The target is a bacterial acylphosphatase.

Target sequence: MKKELSAIVSGRVQGVGFRYFICRKARTLNVFGWVKNRPDGKVEALIAGEEVDLERMSFELRQGPSGSRVDECELVWKPYTQSFTSFKVMH

Starting nanobody binder, numbered sequentially along the chain: QVQLQESGGGLEQPGGSLRLSCATSGVLSSLNRIGWYRQAPGKQRELVATFILQPMKLYADFVEGRFTISRDNAKNTVYLQMNGLRPEDTAVYYCHAILKHPGTSGSDEYWGQGTQVTVSS

Structure prediction before any mutation:
Amino acid sequence: MKKELSAIVSGRVQGVGFRYFICRKARTLNVFGWVKNRPDGKVEALIAGEEVDLERMSFELRQGPSGSRVDECELVWKPYTQSFTSFKVMH
Amino acid sequence: QVQLQESGGGLEQPGGSLRLSCATSGVLSSLNRIGWYRQAPGKQRELVATFILQPMKLYADFVEGRFTISRDNAKNTVYLQMNGLRPEDTAVYYCHAILKHPGTSGSDEYWGQGTQVTVSS
């Protein structure tokens, strides 16, 4: 079943390659959407795909790249409302 | 083997608040999931909020930032702070846990007895 997963990640997550880590993992897992830095120092993502692949993405969000520290990860399930064709780092 | 006991339900007015508690007989950090589901009359049981391994929290879309899941590991208790209550939040709220056994592919699912939350219209 296709869904969307909205994520907000807190901790030492900006300036550590987090967005590019997530972009690589999304392409490996064949899920689509976007990731961006927030002005408050958090990372935000919206990820669309099959539910099982989104669950795998959630564990990657928890892990993060070497040099990051994830203090909290808030996830919200959302209905699948649009077909993304890529995974993008946004500004 | 994991026992779950809810408390804190009751009657509230729209816009009001309630705090639900779930006391567990197990160690919270060993559970793969621990959180809250709800079931309104005539509807299927649905996720409200759950922990999925530290530090991840997962919320249903309808929560819209109104509810916050939290826990006290020393007391083995999980909480659901419910703010901005609406008549649509009227349901029986169940504590729910999943324990995955090390060294096997099996897991166990546990449910509490439920606590009634009623928001007057």
């Amino acid at each position: 079943m296709k869904k969307e997963l909205s994520a907000i990640v807190s901790g030492r997550v900006q300036g550590v390659g987090f967005r590019y880590f997530i972009c690589r993992k999304a392409r490996t897992l064949n899920v689509f959407g976007w990731v961006k830095n927030r002005p408050d120092g958090k990372v935000e993502a919206l990820i669309a795909g099959e539910e099982v692949d989104l669950e795998r993405m959630s564990f990657e969000l928890r892990q993060g790249p070497s040099g990051s520290r994830v203090d909290e990860c808030e996830l919200v399930w959302k209905p699948y409302t649009q077909s993304f064709t890529s995974f993008k780092v946004m500004h | 083997q994991v026992q779950l006991q809810e408390s804190g339900g009751g009657l509230e007015q729209p816009g009001g608040s309630l705090r639900l508690s779930c006391a567990t007989s197990g160690v919270l950090s060993s559970l793969n999931r621990i959180g809250w589901y709800r079931q309104a009359p005539g509807k299927q049981r649905e996720l409200v909020a759950t922990f999925i391994l530290q530090p991840m929290k997962l919320y249903a879309d309808f929560v819209e930032g109104r509810f916050t899941i939290s826990r006290d590991n020393a007391k083995n208790t999980v909480y659901l702070q419910m703010n901005g209550l609406r008549p649509e939040d009227t349901a029986v709220y169940y504590c729910h846990a999943i324990l995955k056994h090390p060294g096997t592919s099996g897991s166990d699912e546990y449910w509490g007895q439920g606590t009634q939350v009623t928001v007057s219209s």

All structures and outcomes here come from prediction rather than measurement.

The first design changes the binder's Tyr59 to Trp. This CDR2 tyrosine rests against target Glu74 and forms backbone hydrogen bonds with target Leu75 and Trp77. Bearing this replacement, the binder is predicted to bind far less strongly. No reliable bound arrangement emerges, perhaps because the larger ring disturbs the backbone pairing. The starting sequence remains the baseline, the best design so far.

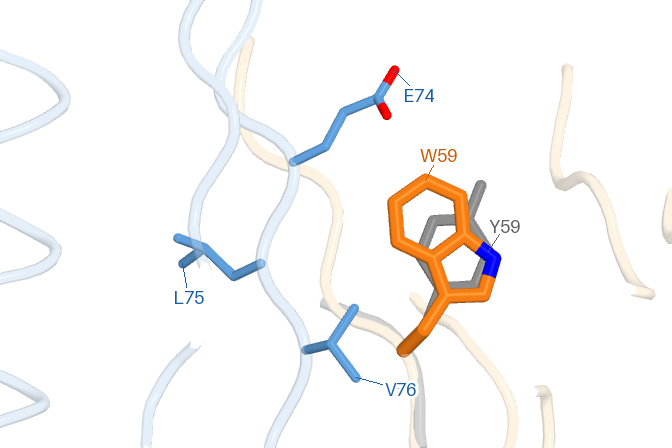
Tyr59 to Trp, with the old side chain gray, the new one orange, and target Glu74, Leu75 and Val76 blue. Each close-up shows one of several predicted models, with close polar atoms joined by dashes; the description keeps to bonds found in a majority of the models.

Also in CDR2, the binder's Lys57 forms a salt bridge with target Glu72 and backbone hydrogen bonds with target Cys73 and Leu75. Following Lys57 to Pro, the target is expected to be bound far worse than by the baseline. The binder's placement becomes uncertain. Proline lacks both the charge and a backbone amide hydrogen, so it plausibly undermines both interactions.

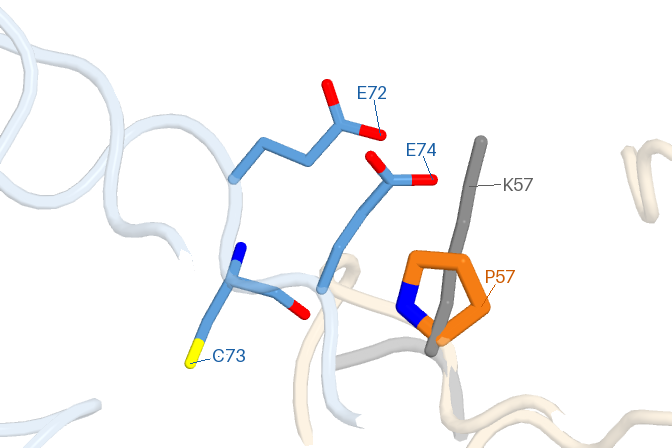
Lys57 to Pro, overlaid on the baseline pose beside target Glu72, Cys73 and Glu74.

The next design combines Lys57 to Asn with Tyr59 to Phe, altering the binder side chains that meet target Glu72 and Glu74. The prediction for this pair is strongly unfavorable, and it yields no dependable complex. Asparagine removes a charge and phenylalanine a hydroxyl, but their effects cannot be separated.

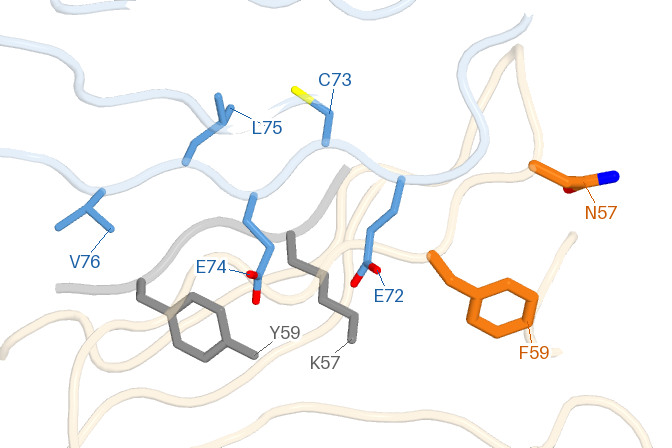
Lys57 to Asn and Tyr59 to Phe, overlaid on the baseline pose along target Glu72 through Val76.

Between those positions, the binder's Leu58 lies against target Leu75, Val76 and Trp77. Applied to this binder, Leu58 to Ala is predicted to be highly detrimental. The new contacts cannot be established, but a lone methyl group is probably too small to cover this hydrophobic patch.

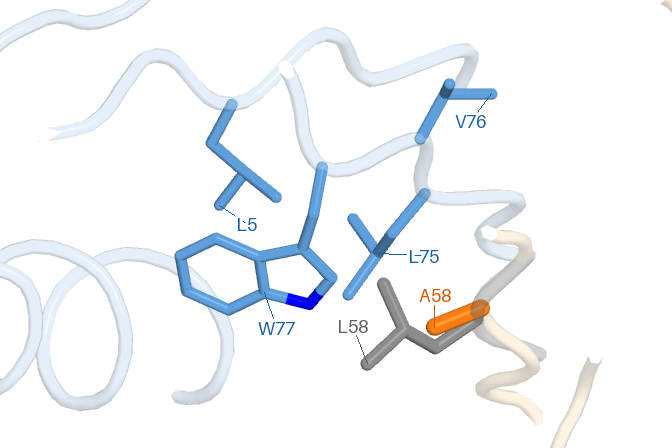
Leu58 to Ala, near target Leu5, Leu75, Val76 and Trp77.

In CDR1, the binder's Arg33 just grazes target Glu55. Once Arg33 to Lys is made, the modelled binder grips the target about as tightly as the baseline does. Lysine keeps the charge but makes no lasting contact, suggesting that the original touch contributes little at this stage. Arg33 is retained.

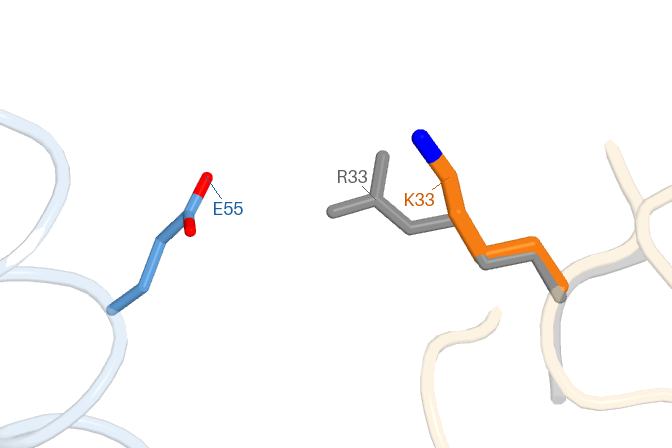
Arg33 to Lys, shown with target Glu55.

Another design changes Leu58 to Pro, where the binder covers target Leu75, Val76 and Trp77. With this replacement, predicted binding is much weaker, and no clear binding mode appears. Proline probably sacrifices the leucine's reach while distorting a backbone that pairs with the target on either side.

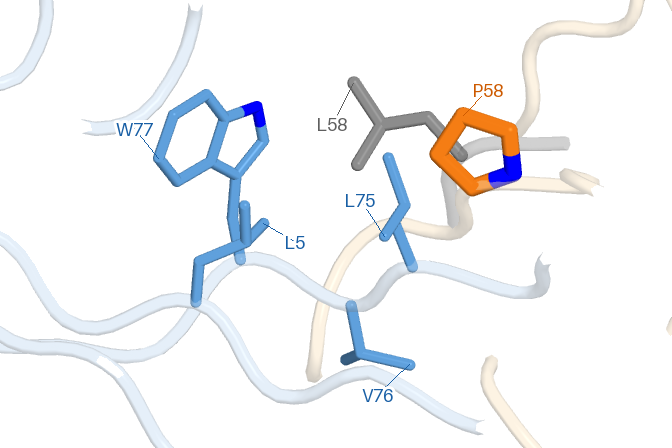
Leu58 to Pro, overlaid on the baseline pose near target Leu5, Leu75, Val76 and Trp77.

Leu58 to Gln puts a polar binder side chain of similar size over the same three target residues. Following this replacement, the target is predicted to be bound far worse than by the baseline. The complex is poorly defined. Size alone seems insufficient, since burying an amide without hydrogen-bond partners is costly.

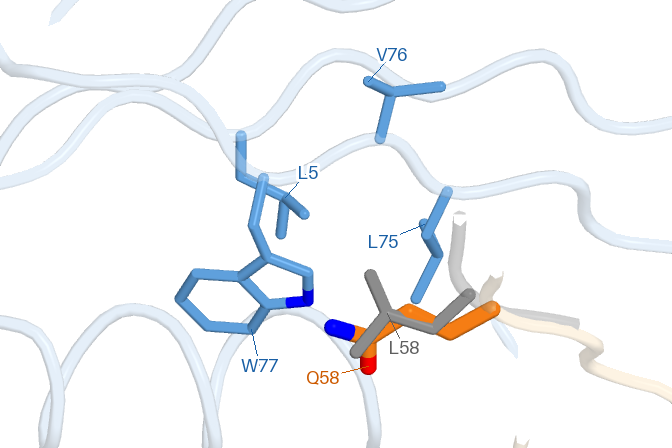
Leu58 to Gln, with target Leu5, Leu75, Val76 and Trp77.

Leu53 to Lys and Gln54 to Gly come together in CDR2. The binder's leucine leans on Arg62 in a target helix, and its glutamine makes a backbone hydrogen bond to that residue. The computed result is essentially no effect. Lys53 finds no stable partner and Gly54 only brushes target Arg62, so the old contacts appear dispensable, unless the replacements offset each other. Neither is kept.

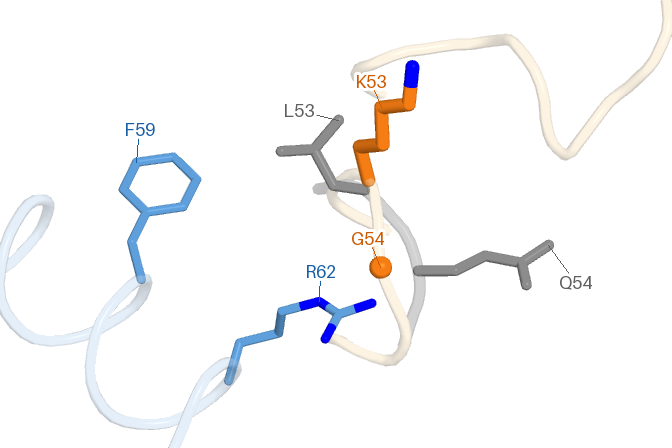
Leu53 to Lys and Gln54 to Gly, near target Phe59 and Arg62.

Lys57 to Ala trims the binder side chain that forms the salt bridge with target Glu72. This replacement is predicted to be very harmful to binding, leaving no trustworthy pose. Unlike proline, alanine can still make the backbone hydrogen bonds, which suggests that the long, positive side chain matters in itself.

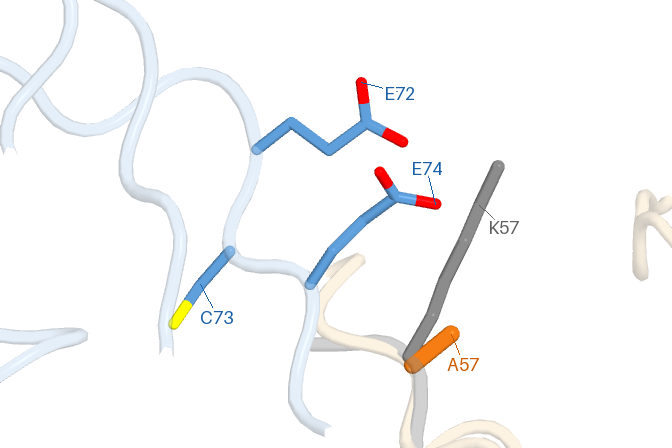
Lys57 to Ala, overlaid on the baseline pose beside target Glu72, Cys73 and Glu74.

The next design pairs Leu53 to Gln with Lys57 to Arg, at binder positions touching target Arg62 and Glu72, respectively. Once both are made, the binder is expected to grip more tightly than the baseline does. Gln53 meets target Phe59 and makes a backbone hydrogen bond to target Arg62, while Arg57 preserves the salt bridge and backbone pairing. Either replacement could account for the gain, and both enter the baseline.

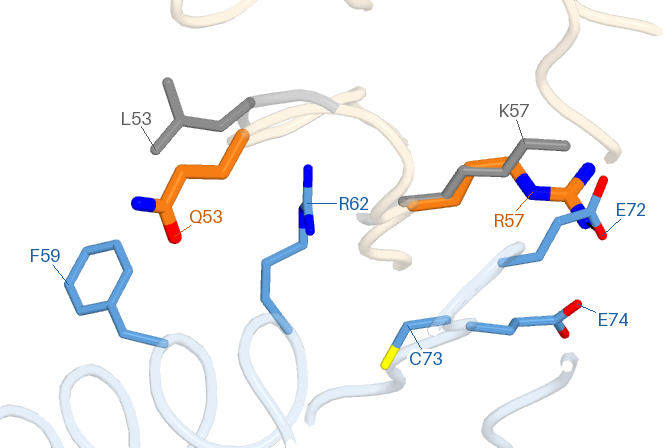
Leu53 to Gln and Lys57 to Arg, with target Phe59, Arg62, Glu72, Cys73 and Glu74.

In this new baseline, the binder's Gln54 has only a glancing contact with target Arg62. Bearing Gln54 to Lys, the binder is predicted to bind less strongly. Lysine touches the arginine just as lightly, so the contacts do not explain the loss, although repulsion between positive charges may contribute.

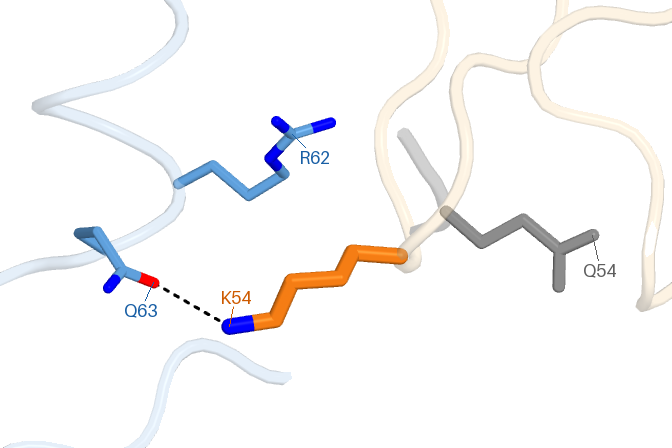
Gln54 to Lys, beside target Arg62 and Gln63.

The binder's Leu58 now sits against target Leu75 and Trp77. Following Leu58 to Arg, the target is expected to be bound far worse than by the baseline. No convincing complex forms in the model, probably because a long, charged group is poorly suited to this nonpolar surface.

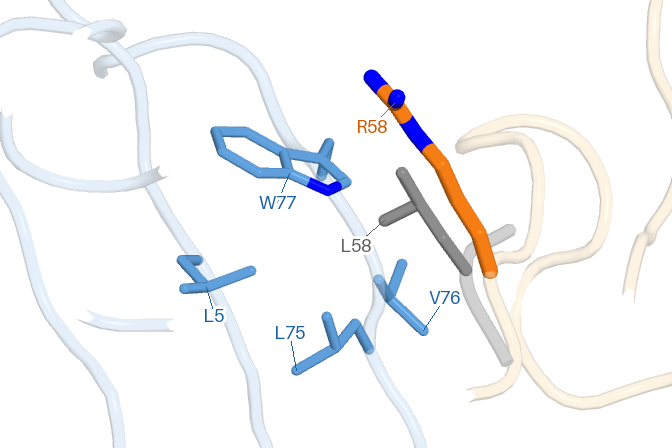
Leu58 to Arg, near target Leu5, Leu75, Val76 and Trp77.

Pro55 to Leu is combined with Tyr59 to Ile. The binder's proline contacts target Arg62 and Asp71, while its tyrosine meets target Glu74 and bonds to the backbone of target Leu75 and Trp77. The predicted effect is strongly unfavorable. Leu55 makes a backbone bond to target Cys73 but lacks the proline's packing, and Ile59 loses the bond to target Trp77. Binder Glu64 gains contact with target Val76 and a salt bridge with target Lys78, apparently without compensating. Neither replacement can be blamed alone.

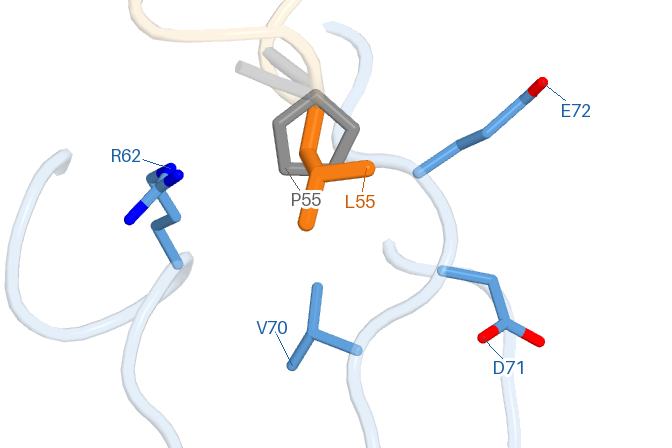
Pro55 to Leu, with target Arg62, Val70, Asp71 and Glu72.

The binder's Gln53 touches target Phe59 and has a backbone hydrogen bond to target Arg62. Applied here, Gln53 to Trp is predicted to be beneficial for binding. Tryptophan spreads across target Ser58, Phe59 and Arg62, and its broad ring likely buries more of the helix surface. Trp53 joins the baseline.

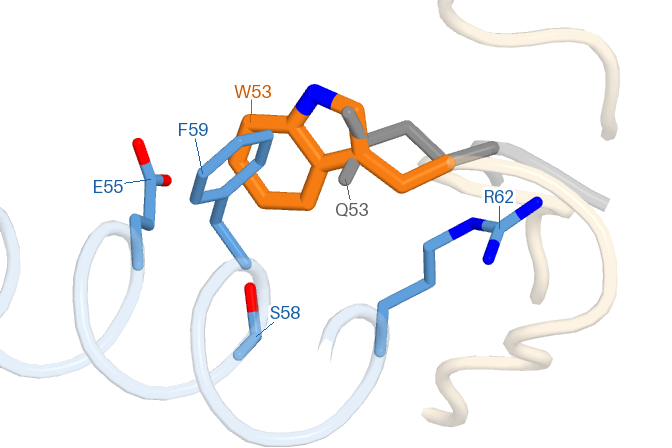
Gln53 to Trp, near target Glu55, Ser58, Phe59 and Arg62.

The binder's Pro55 lies against target Arg62, Asp71 and Glu72. Once Pro55 to Ile is made, the modelled grip is far tighter than the baseline's. Isoleucine contacts target Arg62, Val70 and Asp71. Nearby, binder Trp53 gains a hydrogen bond to target Ser58, while binder Gln54 loses a backbone bond to target Arg62. The branched side chain may fill the space between helix and strand better, and removing proline may let the loop adjust. This design becomes the baseline.

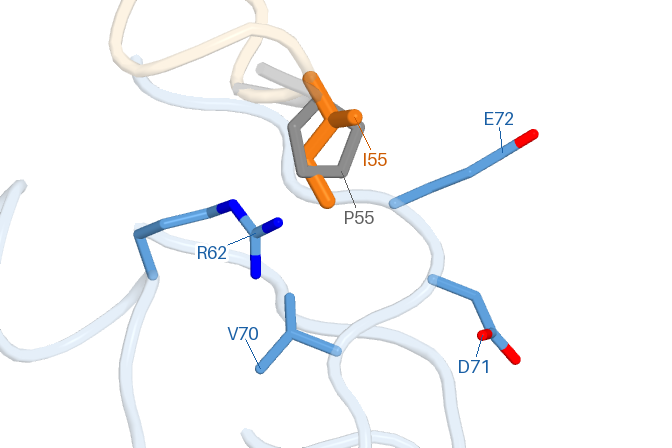
Pro55 to Ile, with target Arg62, Val70, Asp71 and Glu72.

The binder's Arg57 now forms its salt bridge with target Glu74. Bearing Arg57 to Leu, the binder is predicted to bind far less strongly. Leucine keeps the backbone bonds and touches target Glu72, but the salt bridge disappears, and binder Trp53 loses its hold on target Ser58 and its packing against target Arg62. This acidic stretch again seems to favor a positive partner.

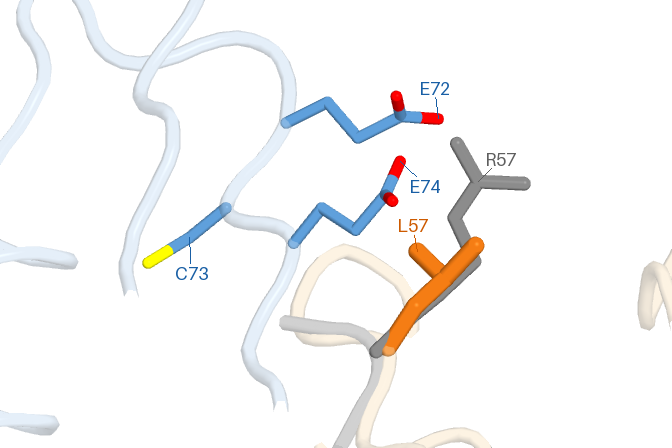
Arg57 to Leu, beside target Glu72, Cys73 and Glu74.

Leu58 to Ile moves a branch point in the binder side chain covering target Leu75 and Trp77. Following this replacement, computed binding is far worse than the baseline's. Isoleucine touches the same two residues, but binder Trp53 loses contact with target Ser58, and binder Met56 trades target Leu61 for Ser58. Branching closer to the backbone may shift the neighboring residues, so shape seems to matter alongside hydrophobicity.

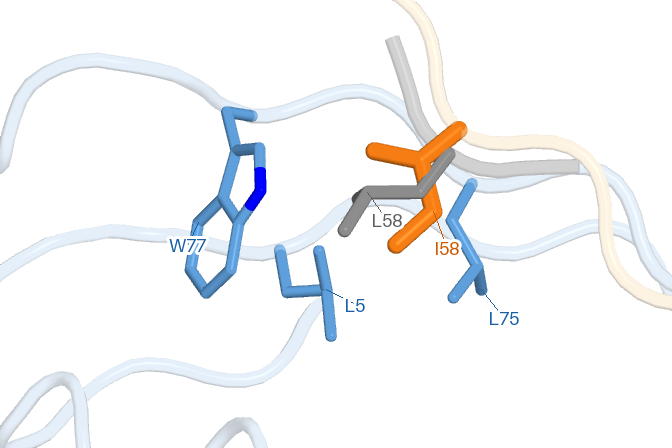
Leu58 to Ile, near target Leu5, Leu75 and Trp77.

Arg33 to Asn and Arg57 to His replace binder residues that currently form salt bridges with target Glu55 and Glu74, respectively. The prediction is strongly unfavorable. Asn33 has no persistent contact, while His57 keeps the backbone pairing and hydrogen-bonds to target Glu72. Both salt bridges vanish, as does the hydrogen bond from binder Trp53 to target Ser58. Lost positive charge is a plausible cause, though each replacement's share is unknown.

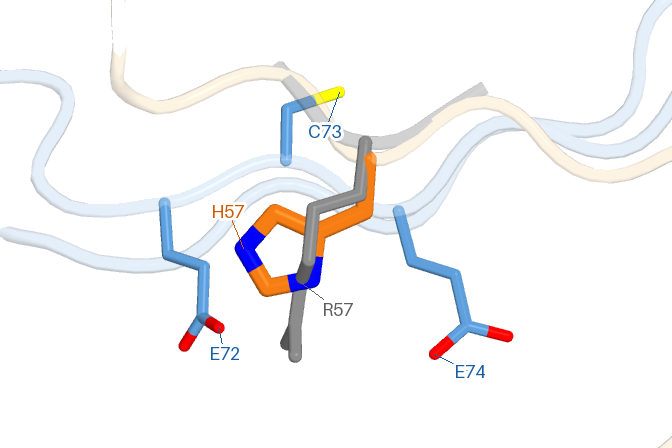
Arg57 to His, beside target Glu72, Cys73 and Glu74.

The binder's Trp53 covers target Ser58, Phe59 and Arg62. Applied to this baseline, Trp53 to Asp is predicted to be detrimental. Aspartate only skims target Arg62, and binder Met56 loses contact with target Leu61 and Leu75, although binder Ile55 gains a backbone bond to target Cys73. A negative charge near the arginine apparently cannot substitute for broad packing.

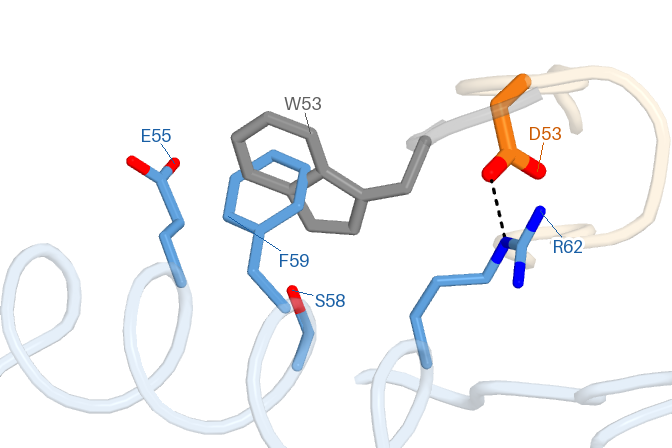
Trp53 to Asp, near target Glu55, Ser58, Phe59 and Arg62.

The best design overall carries Leu53 to Trp, Pro55 to Ile and Lys57 to Arg. It is predicted to bind far better than the starting nanobody, through a confidently modelled interface.

Final sequence: QVQLQESGGGLEQPGGSLRLSCATSGVLSSLNRIGWYRQAPGKQRELVATFIWQIMRLYADFVEGRFTISRDNAKNTVYLQMNGLRPEDTAVYYCHAILKHPGTSGSDEYWGQGTQVTVSS

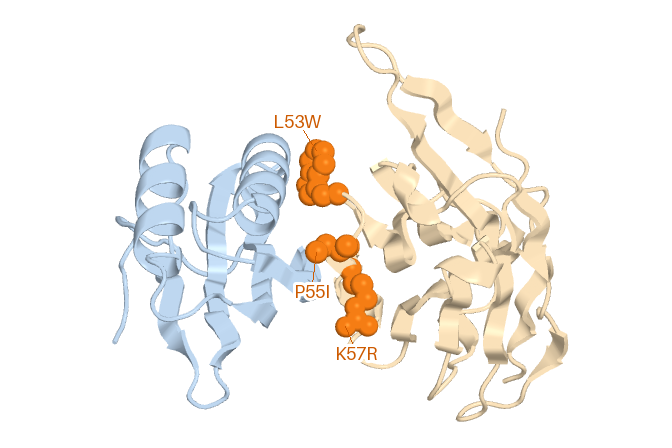
The final complex, with the target pale blue, the binder pale orange and the changed side chains as orange spheres.

For this target, the predictions favor a CDR2 that pairs with a target strand, using the backbone of binder positions 57 and 59 to bond with target Cys73, Leu75 and Trp77. Along that stretch they prefer a long, positive side chain at 57 facing target Glu72 and Glu74, leucine specifically at 58, and tyrosine retained at 59. Toward the target helix, they favor a broad aromatic residue at 53 and isoleucine at 55. The binder's Ile52 and Met56 add hydrophobic contacts, though neither is varied here, and its Arg33 pairs with target Glu55.

The predictions argue against proline within the paired strand, loss of the positive charge at 57, and smaller, polar or differently branched residues at 58. They also disfavor tryptophan at 59, lysine at 54, and exchanging the aromatic surface at 53 for aspartate.